Substitutions in a nanobody against a bacterial MPN domain protein

The target is a bacterial MPN domain-containing protein, possibly one domain of a longer chain. Its site is a largely hydrophobic patch of strands and adjoining loops, and the binder is a 115-residue nanobody.

Target sequence: MADLNVEQAHILLMNQNFRLIKHVKLSEGGITDTSVDVRVMMKEAVTAGATIMALAHNHPSGSPAPSRADDELTRKVKQACDIMRIFFMDHVIVTDGSFYSYHDKGKL

Starting nanobody: QVQLQESGGGLVQAGGSLRLSCAASGSNPNFLTSTWYRQAPGKQREWVATMFFGGRTKYASSVEGRFTLSRDNAKNTVYLQMNSLKPEDTAVYYCNLEGFSQEYWGQGTQVTVSS

Predicted complex (target, then binder):
């Protein structure tokens, strides 16, 4: 099993009935424009025929608090999804035993 | 290592209720989705319900309003509460967990609803 000691970013791609159709690992390492590319996220979503996307990544530090880079990525991917008519369901930051949900915190 | 144990199946009269459990043991894993499927004899496996990380739930139209997902994080267990059961709900029910690196399946639990 890949070790959650490394920061990873993943997307979940779903159809209009919220059924998972593809799970894509986007990157290892910190969230940056070069490591997590919204163009790649949109390509994967369109190619899969997805109408719903969720973004997930982990923080090896154990803190679920979002970074400024996390916030910026969230804003960009939400805007891209809006333009492409894909529902951006949530961005969830996962740690061992806890999580942060942008949707639940009203930040989408 | 994550291992899944499904339980709670059995025989019940129409209109009755059962609660299925899907317990993950070993490490304390974080999962992206938790999904129940069911398969009746001679039929294709059918999606029943999914809980997304963060607790959002979605249900197949055939069970919406009758079935409810819940989660106990302290026990690493997802529950499927099945109310107002009908004979057409008779099936083997499977729990699926999608993790960051791999997915996990339970072995299935039989639910039989007599008329």
């Amino acid at each position: 099993m890949a070790d959650l000691n490394v920061e990873q970013a993943h997307i979940l791609l779903m159809n209009q009935n919220f059924r998972l159709i593809k799970h894509v690992k986007l990157s290892e390492g910190g969230i940056t424009d070069t490591s997590v590319d919204v163009r790649v996220m949109m390509k994967e979503a369109v190619t899969a025929g997805a109408t719903i996307m969720a973004l997930a990544h982990n923080h090896p530090s154990g803190s679920p608090a979002p970074s400024r880079a996390d916030d910026e990525l969230t804003r960009k991917v939400k805007q891209a999804c809006d333009i492409m008519r894909i529902f951006f369901m949530d961005h969830v930051i996962v740690t061992d035993g806890s999580f942060y949900s942008y949707h639940d915190k009203g930040k989408l | 290592q994550v291992q899944l144990q499904e339980s709670g199946g059995g025989l019940v009269q129409a209109g009755g209720s059962l609660r299925l459990s899907c317990a993950a043991s070993g490490s304390n894993p974080n999962f992206l989705t938790s999904t129940w499927y069911r398969q009746a004899p001679g039929k294709q496996r059918e999606w029943v319900a999914t809980m997304f990380f963060g607790g959002r739930t979605k249900y197949a139209s055939s069970v919406e309003g009758r079935f409810t997902l819940s989660r106990d994080n302290a026990k690493n267990t997802v529950y499927l509460q099945m109310n107002s059961l009908k004979p057409e709900d008779t099936a083997v029910y499977y729990c699926n967990l999608e993790g960051f690196s791999q997915e996990y399946w339970g072995q299935g639990t039989q639910v039989t609803v007599s008329s």

Initially, binder CDR1 lies against target Leu12, His23 and Val94. CDR2 covers a patch including target Phe18, Met89, Val92 and Phe99, while CDR3 reaches target Leu4, His10, Leu20 and His23. Numbering is sequential along each chain, not by an antibody scheme. All structures and binding effects here are model predictions, so experiments might show something different. Each candidate alters the binder and is compared with the baseline, the best design so far.

1. Phe53→Tyr + Phe100→Asp. In CDR2, Phe53 rests on target Val92, Val94 and Phe99; in CDR3, Phe100 meets target Leu4, His10 and Val94. The candidate scores far below the starting design and has no reliable pose. Adding a hydroxyl and a charge to two largely nonpolar contacts probably carries a desolvation cost.

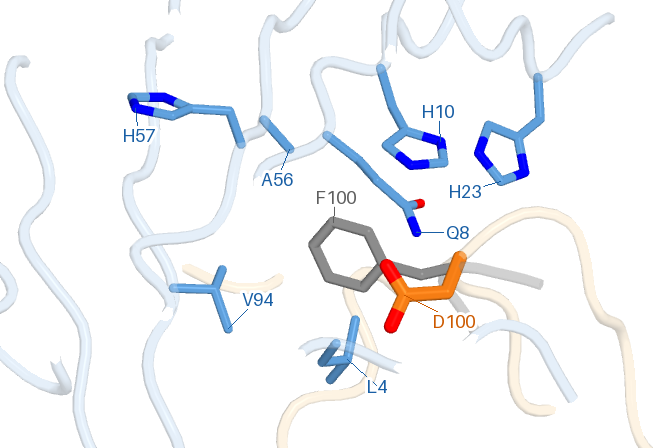
Phe100→Asp laid onto the starting pose near target Leu4, His10 and Val94, with the old side chain gray, the new one orange and target residues blue. These views use one predicted model apiece and draw its polar contacts as dashes; the text counts only contacts that most of the models share.

2. Phe52→Trp + Ser101→Pro. Phe52 in CDR2 touches target Met14, Phe18 and Met89, while Ser101 in CDR3 has no lasting contact. Predicted affinity is about unchanged, and the baseline stays. In a shifted pose, Trp52 lies on target Leu12, Ala54, Met89, Asp90 and Val92 and hydrogen-bonds to Asp90; Pro101 only grazes the surface. One set of contacts seems to replace a comparable one.

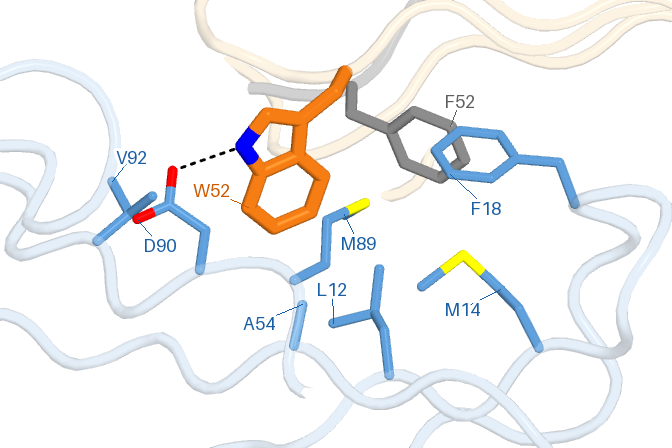
Phe52→Trp among target Leu12, Met89, Asp90 and Val92.

3. Phe53→Ile + Lys58→Trp. Within CDR2, Phe53 covers target Val92, Val94 and Phe99, and Lys58 leans on target Phe18. The pair is expected to enhance affinity greatly and becomes the baseline. Ile53 keeps Val92 and Phe99, while Trp58 spans Phe18 and Met89. Binder Leu32 trades target His23 for Ala56, and framework Tyr37 and Trp47 reach target Arg19 and Asn17, respectively. An indole plausibly suits this greasy patch better than lysine, and the smaller isoleucine may ease seating, but their shares cannot be separated.

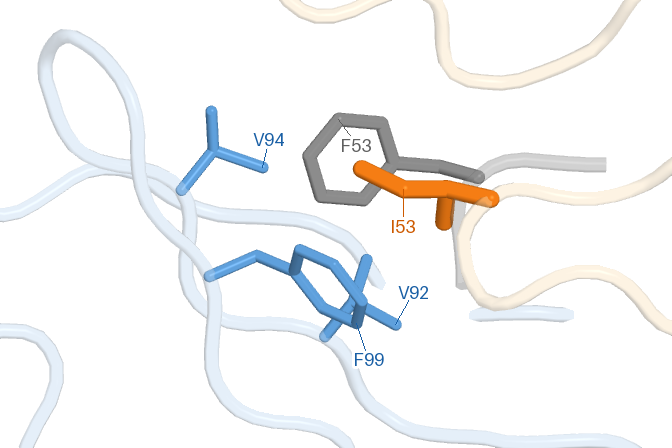
Phe53→Ile beside target Val92, Val94 and Phe99.

4. Glu98→Leu + Phe100→Trp. In CDR3, Glu98 contacts target Leu20 and hydrogen-bonds to His23. Phe100 now sits among target Gln8, His10, Ala56, His57, Asn58 and Val94, its backbone bonding to His10 and His23. This candidate scores below the baseline. Both replacements still make extensive contact, but those hydrogen bonds disappear, and extra nonpolar surface apparently fails to compensate.

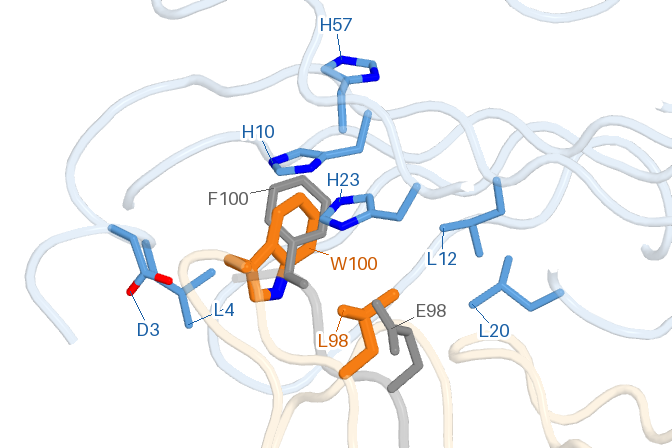
Glu98→Leu + Phe100→Trp near target His10, Leu20 and His23.

5. Ile53→Tyr + Gly99→Leu. Ile53 touches target Val92 and Phe99, and Gly99 in CDR3 brushes target His23. The complex is predicted to be strongly destabilized, with no dependable pose. Tyrosine may fit poorly against the hydrophobic strands, or leucine may crowd CDR3.

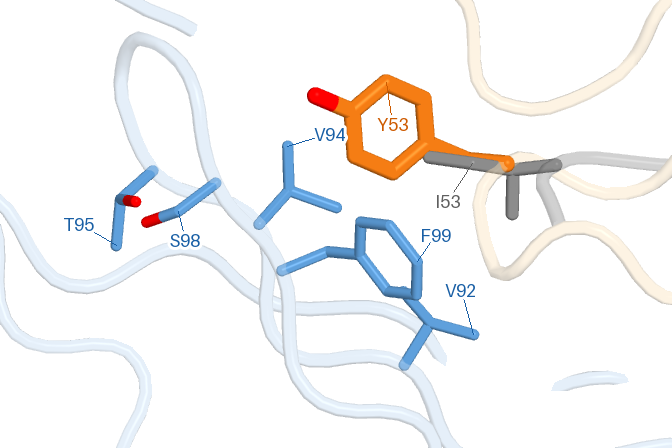
Ile53→Tyr near target Val92, Val94 and Phe99.

6. Phe52→Tyr + Glu98→Val. Phe52 nestles against target Met14, Ala54, Met89, Asp90 and Val92; Glu98 holds target Leu20 and His23. The substitutions are expected to reduce affinity. The pose moves, and Tyr52 hydrogen-bonds to Asp90 but otherwise retains only Met89, while Val98 loses His23. The new bond probably cannot repay both losses.

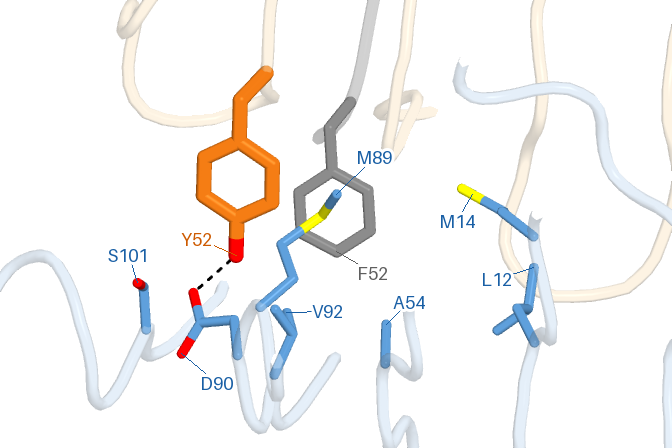
Phe52→Tyr among target Met14, Met89, Asp90 and Val92.

7. Arg56→Ala + Ser101→Lys. Arg56 in CDR2 forms a salt bridge with target Asp90 and hydrogen-bonds to His103 and the Met89 backbone. Ser101 skims target Leu4. The result scores far below the baseline. Lys101 reaches target Asp3, but Ala56 of the binder holds nothing, so losing arginine's polar network is the likelier cause.

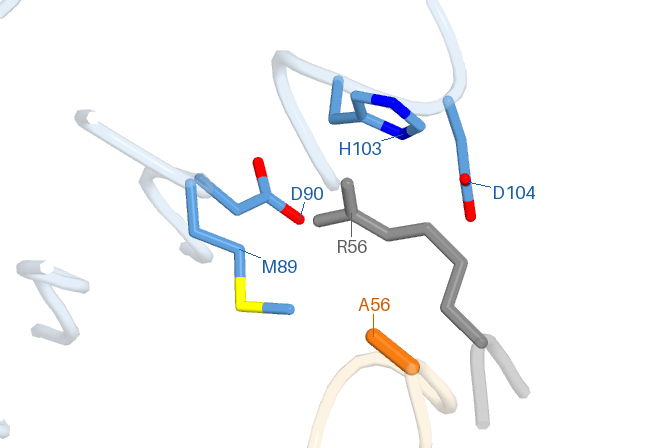
Arg56→Ala near target Met89, Asp90 and His103.

8. Asn30→Gln + Ile53→Phe. Asn30 in CDR1 touches target Val94 and bonds to the backbone of target Thr95 and Ser98; Ile53 meets target Val92 and Phe99. Together they are predicted to destabilize the complex. Gln30 keeps only the Thr95 bond, Phe53 exchanges Val92 for Val94, and binder Phe100 loses its bond to target His10. Either larger side chain may nudge the loops out of place.

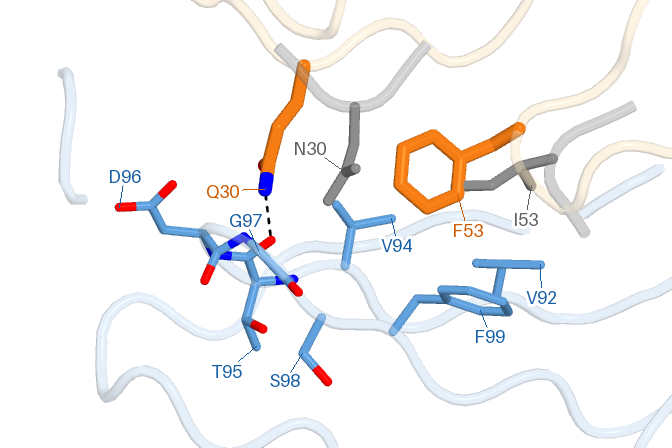
Asn30→Gln + Ile53→Phe near target Val92, Val94, Thr95 and Ser98.

9. Gly54→Thr + Gly99→Ser. Gly54 in CDR2 makes only glancing contact with target Phe99 and Asp104, as Gly99 does with target His23. The candidate scores above the baseline and replaces it. Thr54 takes over contact with target Phe99 from Ile53, while Ser99 still only brushes His23. Binder Thr50 and Arg56 each lose a hydrogen bond, so contacts explain the gain only partly. Replacing glycines may also stiffen the loops.

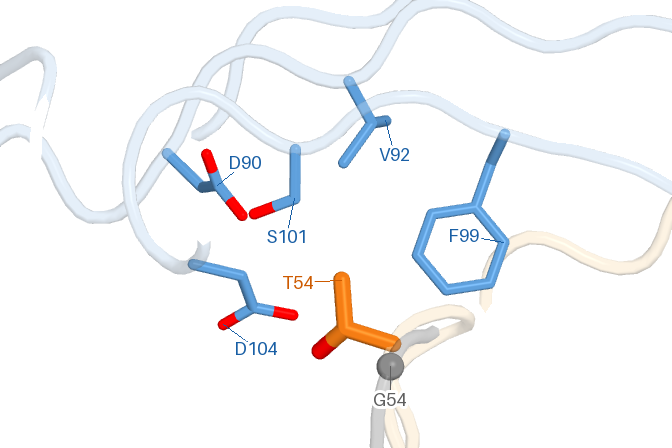
Gly54→Thr near target Phe99 and Asp104.

10. Leu32→Phe + Ile53→Tyr. Leu32 in CDR1 sits on target Leu12 and Ala56, and Ile53 now lies on target Val92 and Val94. A large reduction in affinity is expected. Both rings keep those partners and Tyr53 adds target Phe99, but the pose shifts and binder Glu98 loses its bond to target His23. The added bulk probably displaces the nanobody.

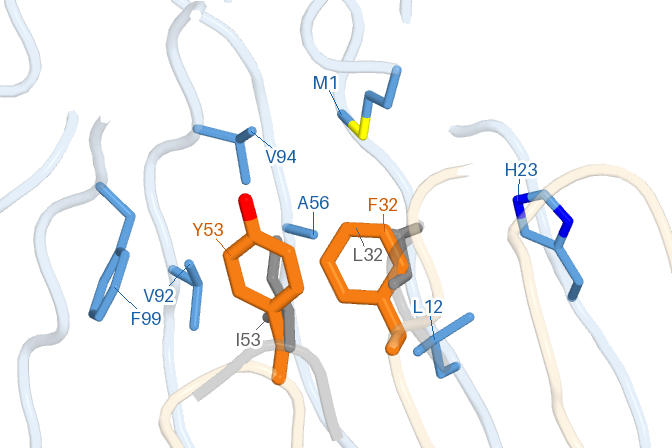
Leu32→Phe + Ile53→Tyr facing target Leu12, Ala56, Val92 and Val94.

11. Thr54→Tyr + Phe100→Tyr. Thr54 rests on target Phe99, and Phe100 fills a pocket of target Leu4, His10, Ala56, His57, Asn58 and Val94. This pair scores far below the baseline, and the model finds no convincing pose. The pocket may not accommodate a hydroxyl, or position 54 may lack room for a ring.

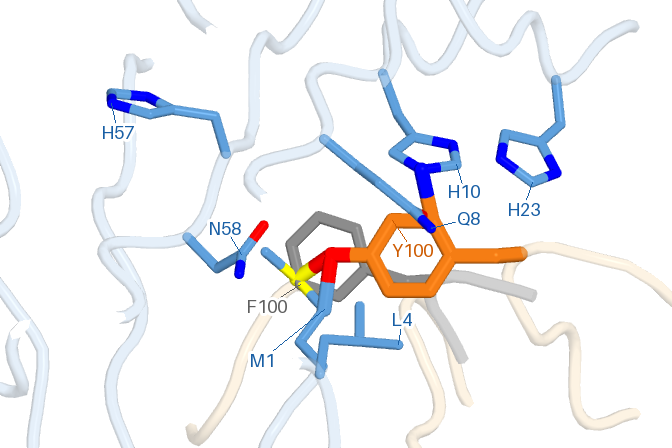
Phe100→Tyr near target Leu4, His10, His57 and Asn58.

12. Arg56→Ser + Glu98→Trp. Arg56 lies against target His103, while Glu98 touches target Leu20 and bonds to His23. Strong destabilization of the complex is predicted. Ser56 makes no persistent contact, and Trp98 keeps both neighbors without the hydrogen bond. Removing two charged anchors at once likely accounts for the drop.

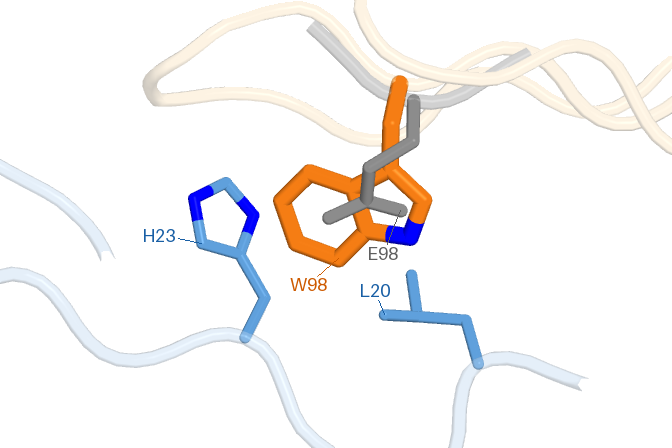
Glu98→Trp beside target Leu20 and His23.

13. Asn30→Ser + Leu32→Phe. These CDR1 residues touch target Val94 and the Leu12–Ala56 pair, respectively. The candidate is expected to reduce affinity sharply. Ser30 scarcely reaches the surface, while Phe32 gains no partner beyond leucine's. A second setback involving Phe32 hints that a ring fits badly, although shortening residue 30 could also matter.

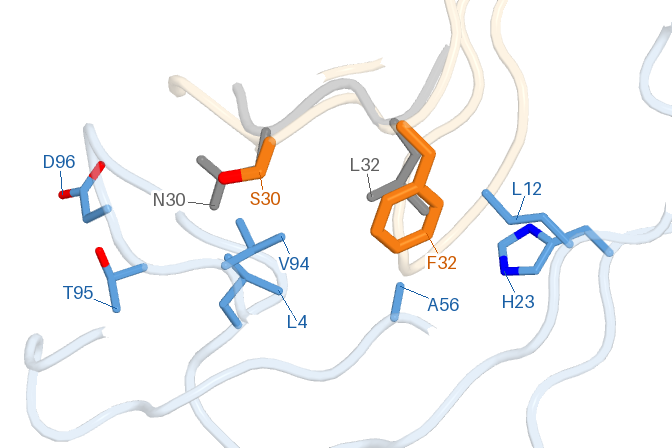
Asn30→Ser + Leu32→Phe near target Leu12, Ala56 and Val94.

14. Phe100→Met + Ser101→His. Phe100 occupies its pocket by target His10, and Ser101 has no regular partner. The baseline scores above this candidate. Met100 keeps the backbone bond to His10 but loses target Leu4, Asn58 and Val94, while His101 bonds to target Gln8. A flexible chain seems to fill the pocket less well than the phenyl ring.

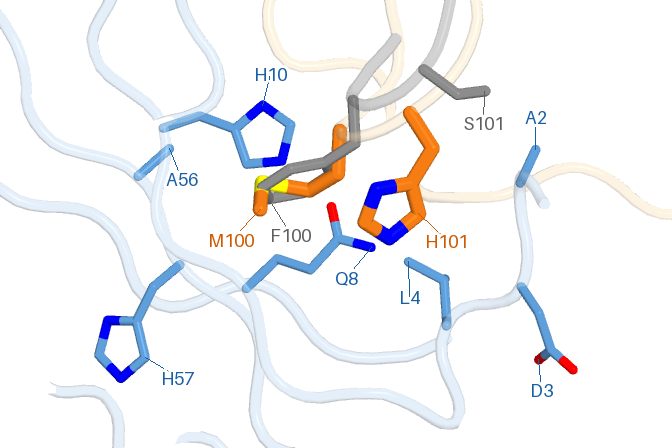
Phe100→Met + Ser101→His near target Gln8, His10 and His57.

15. Asn28→Arg + Arg56→Thr. Asn28 in CDR1 has no stable contact, and Arg56 leans on target His103. The substitutions are predicted to destabilize the complex severely. Arg28 just grazes target Asp96, Thr56 loses His103, and binder Leu32 lets go of target Leu12. Every short replacement for Arg56 has accompanied a large drop, suggesting that its reach or charge matters.

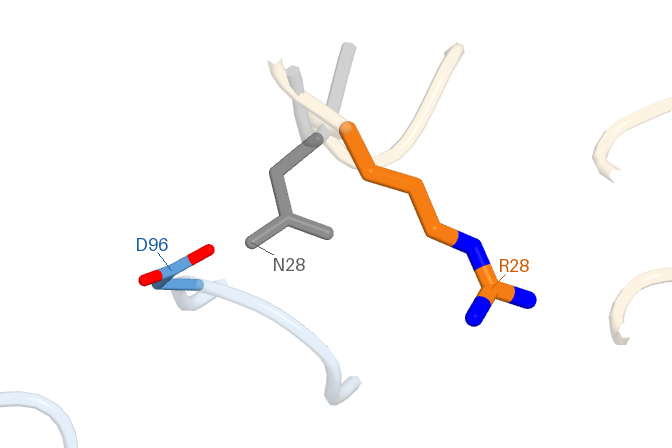
Asn28→Arg near target Asp96.

16. Asn28→His + Phe100→Ser. Asn28 is free of lasting contacts, whereas Phe100 is enclosed by target residues including Leu4, His57 and Val94. This candidate scores far below the baseline. His28 hydrogen-bonds to target Asp96, but Ser100 retains only the backbone bond to target His10. A peripheral bond evidently cannot offset an emptied pocket.

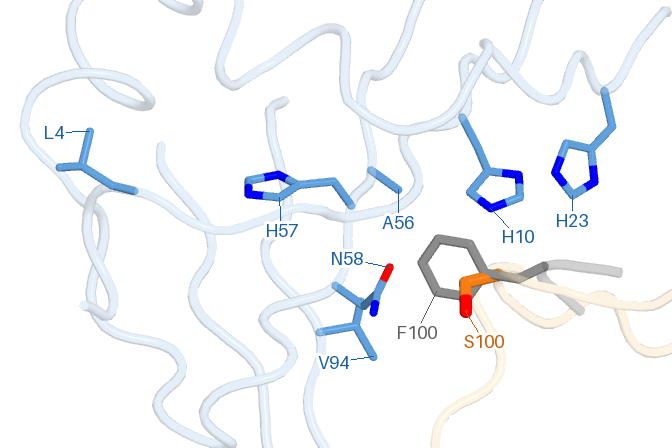
Phe100→Ser among target Leu4, His10, His57 and Val94.

17. Phe52→Met + Ile53→Met. Phe52 contacts target Ala54, Met89, Asp90 and Val92, and Ile53 covers target Val92 and Val94. Affinity is expected to fall. Met53 keeps both valines, but Met52 holds only Met89, which points to the missing ring as the likelier cost.

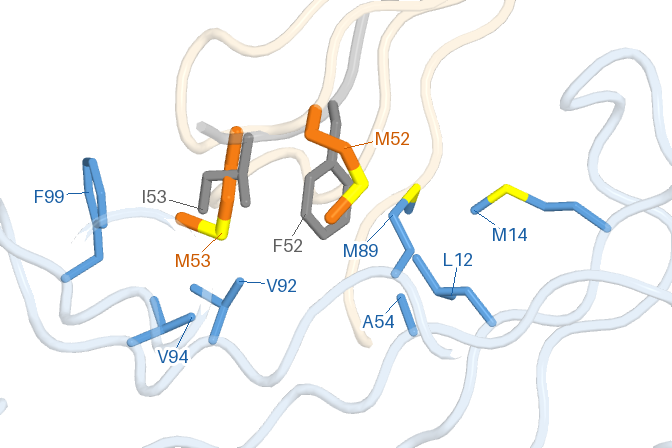
Phe52→Met + Ile53→Met facing target Met89, Val92 and Val94.

18. Leu32→Met + Trp58→Leu. Leu32 touches target Leu12 and Ala56, while Trp58 spans target Phe18 and Met89. The pair is predicted to destabilize the complex greatly, and its pose is uncertain. Both replacements are hydrophobic, so shape and size probably matter here too.

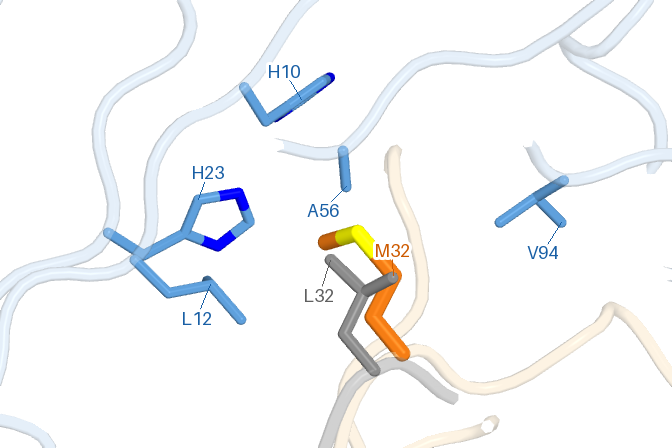
Leu32→Met near target Leu12 and Ala56.

The best design overall is candidate 9, carrying Phe53→Ile + Gly54→Thr + Lys58→Trp + Gly99→Ser. It scores far above the starting nanobody, and its interface is modelled with confidence.

Final nanobody: QVQLQESGGGLVQAGGSLRLSCAASGSNPNFLTSTWYRQAPGKQREWVATMFITGRTWYASSVEGRFTLSRDNAKNTVYLQMNSLKPEDTAVYYCNLESFSQEYWGQGTQVTVSS

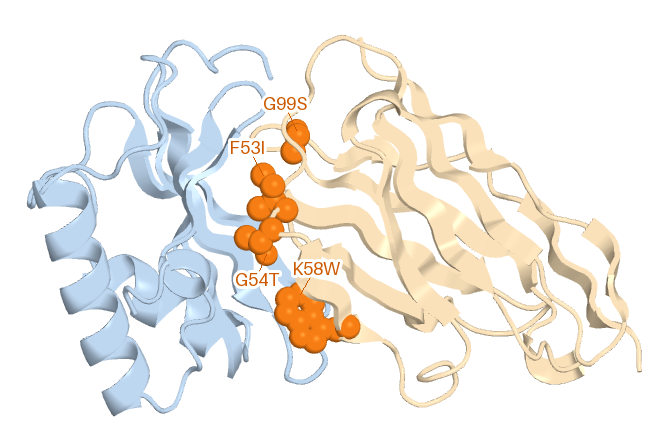
The whole final complex, with the target pale blue, the binder pale orange and the side chains that differ from the start as orange spheres.

Because substitutions come in pairs, preferences at single positions remain inferences. The predictions favor a hydrophobic core of well-matched shapes: binder Phe100 in the pocket by target His10 and His57, an aromatic residue at 52 against target Met89 and Val92, and Trp58 across target Phe18 and Met89. They favor compact aliphatic side chains in binder Leu32, on target Leu12 and Ala56, and Ile53, on target Val92 and Val94. Small residues suit binder positions 54 and 99, with threonine meeting target Phe99.

Around this core, the predictions favor keeping binder Glu98 bonded to target His23, Arg56 against target His103, and Asn30 beside target Val94. They disfavor rings at binder positions 32 and 53, short residues at 56, nonpolar ones at 98, and every tested replacement for Phe100. New peripheral contacts from positions 28 or 101 do not appear to compensate for losing these anchors.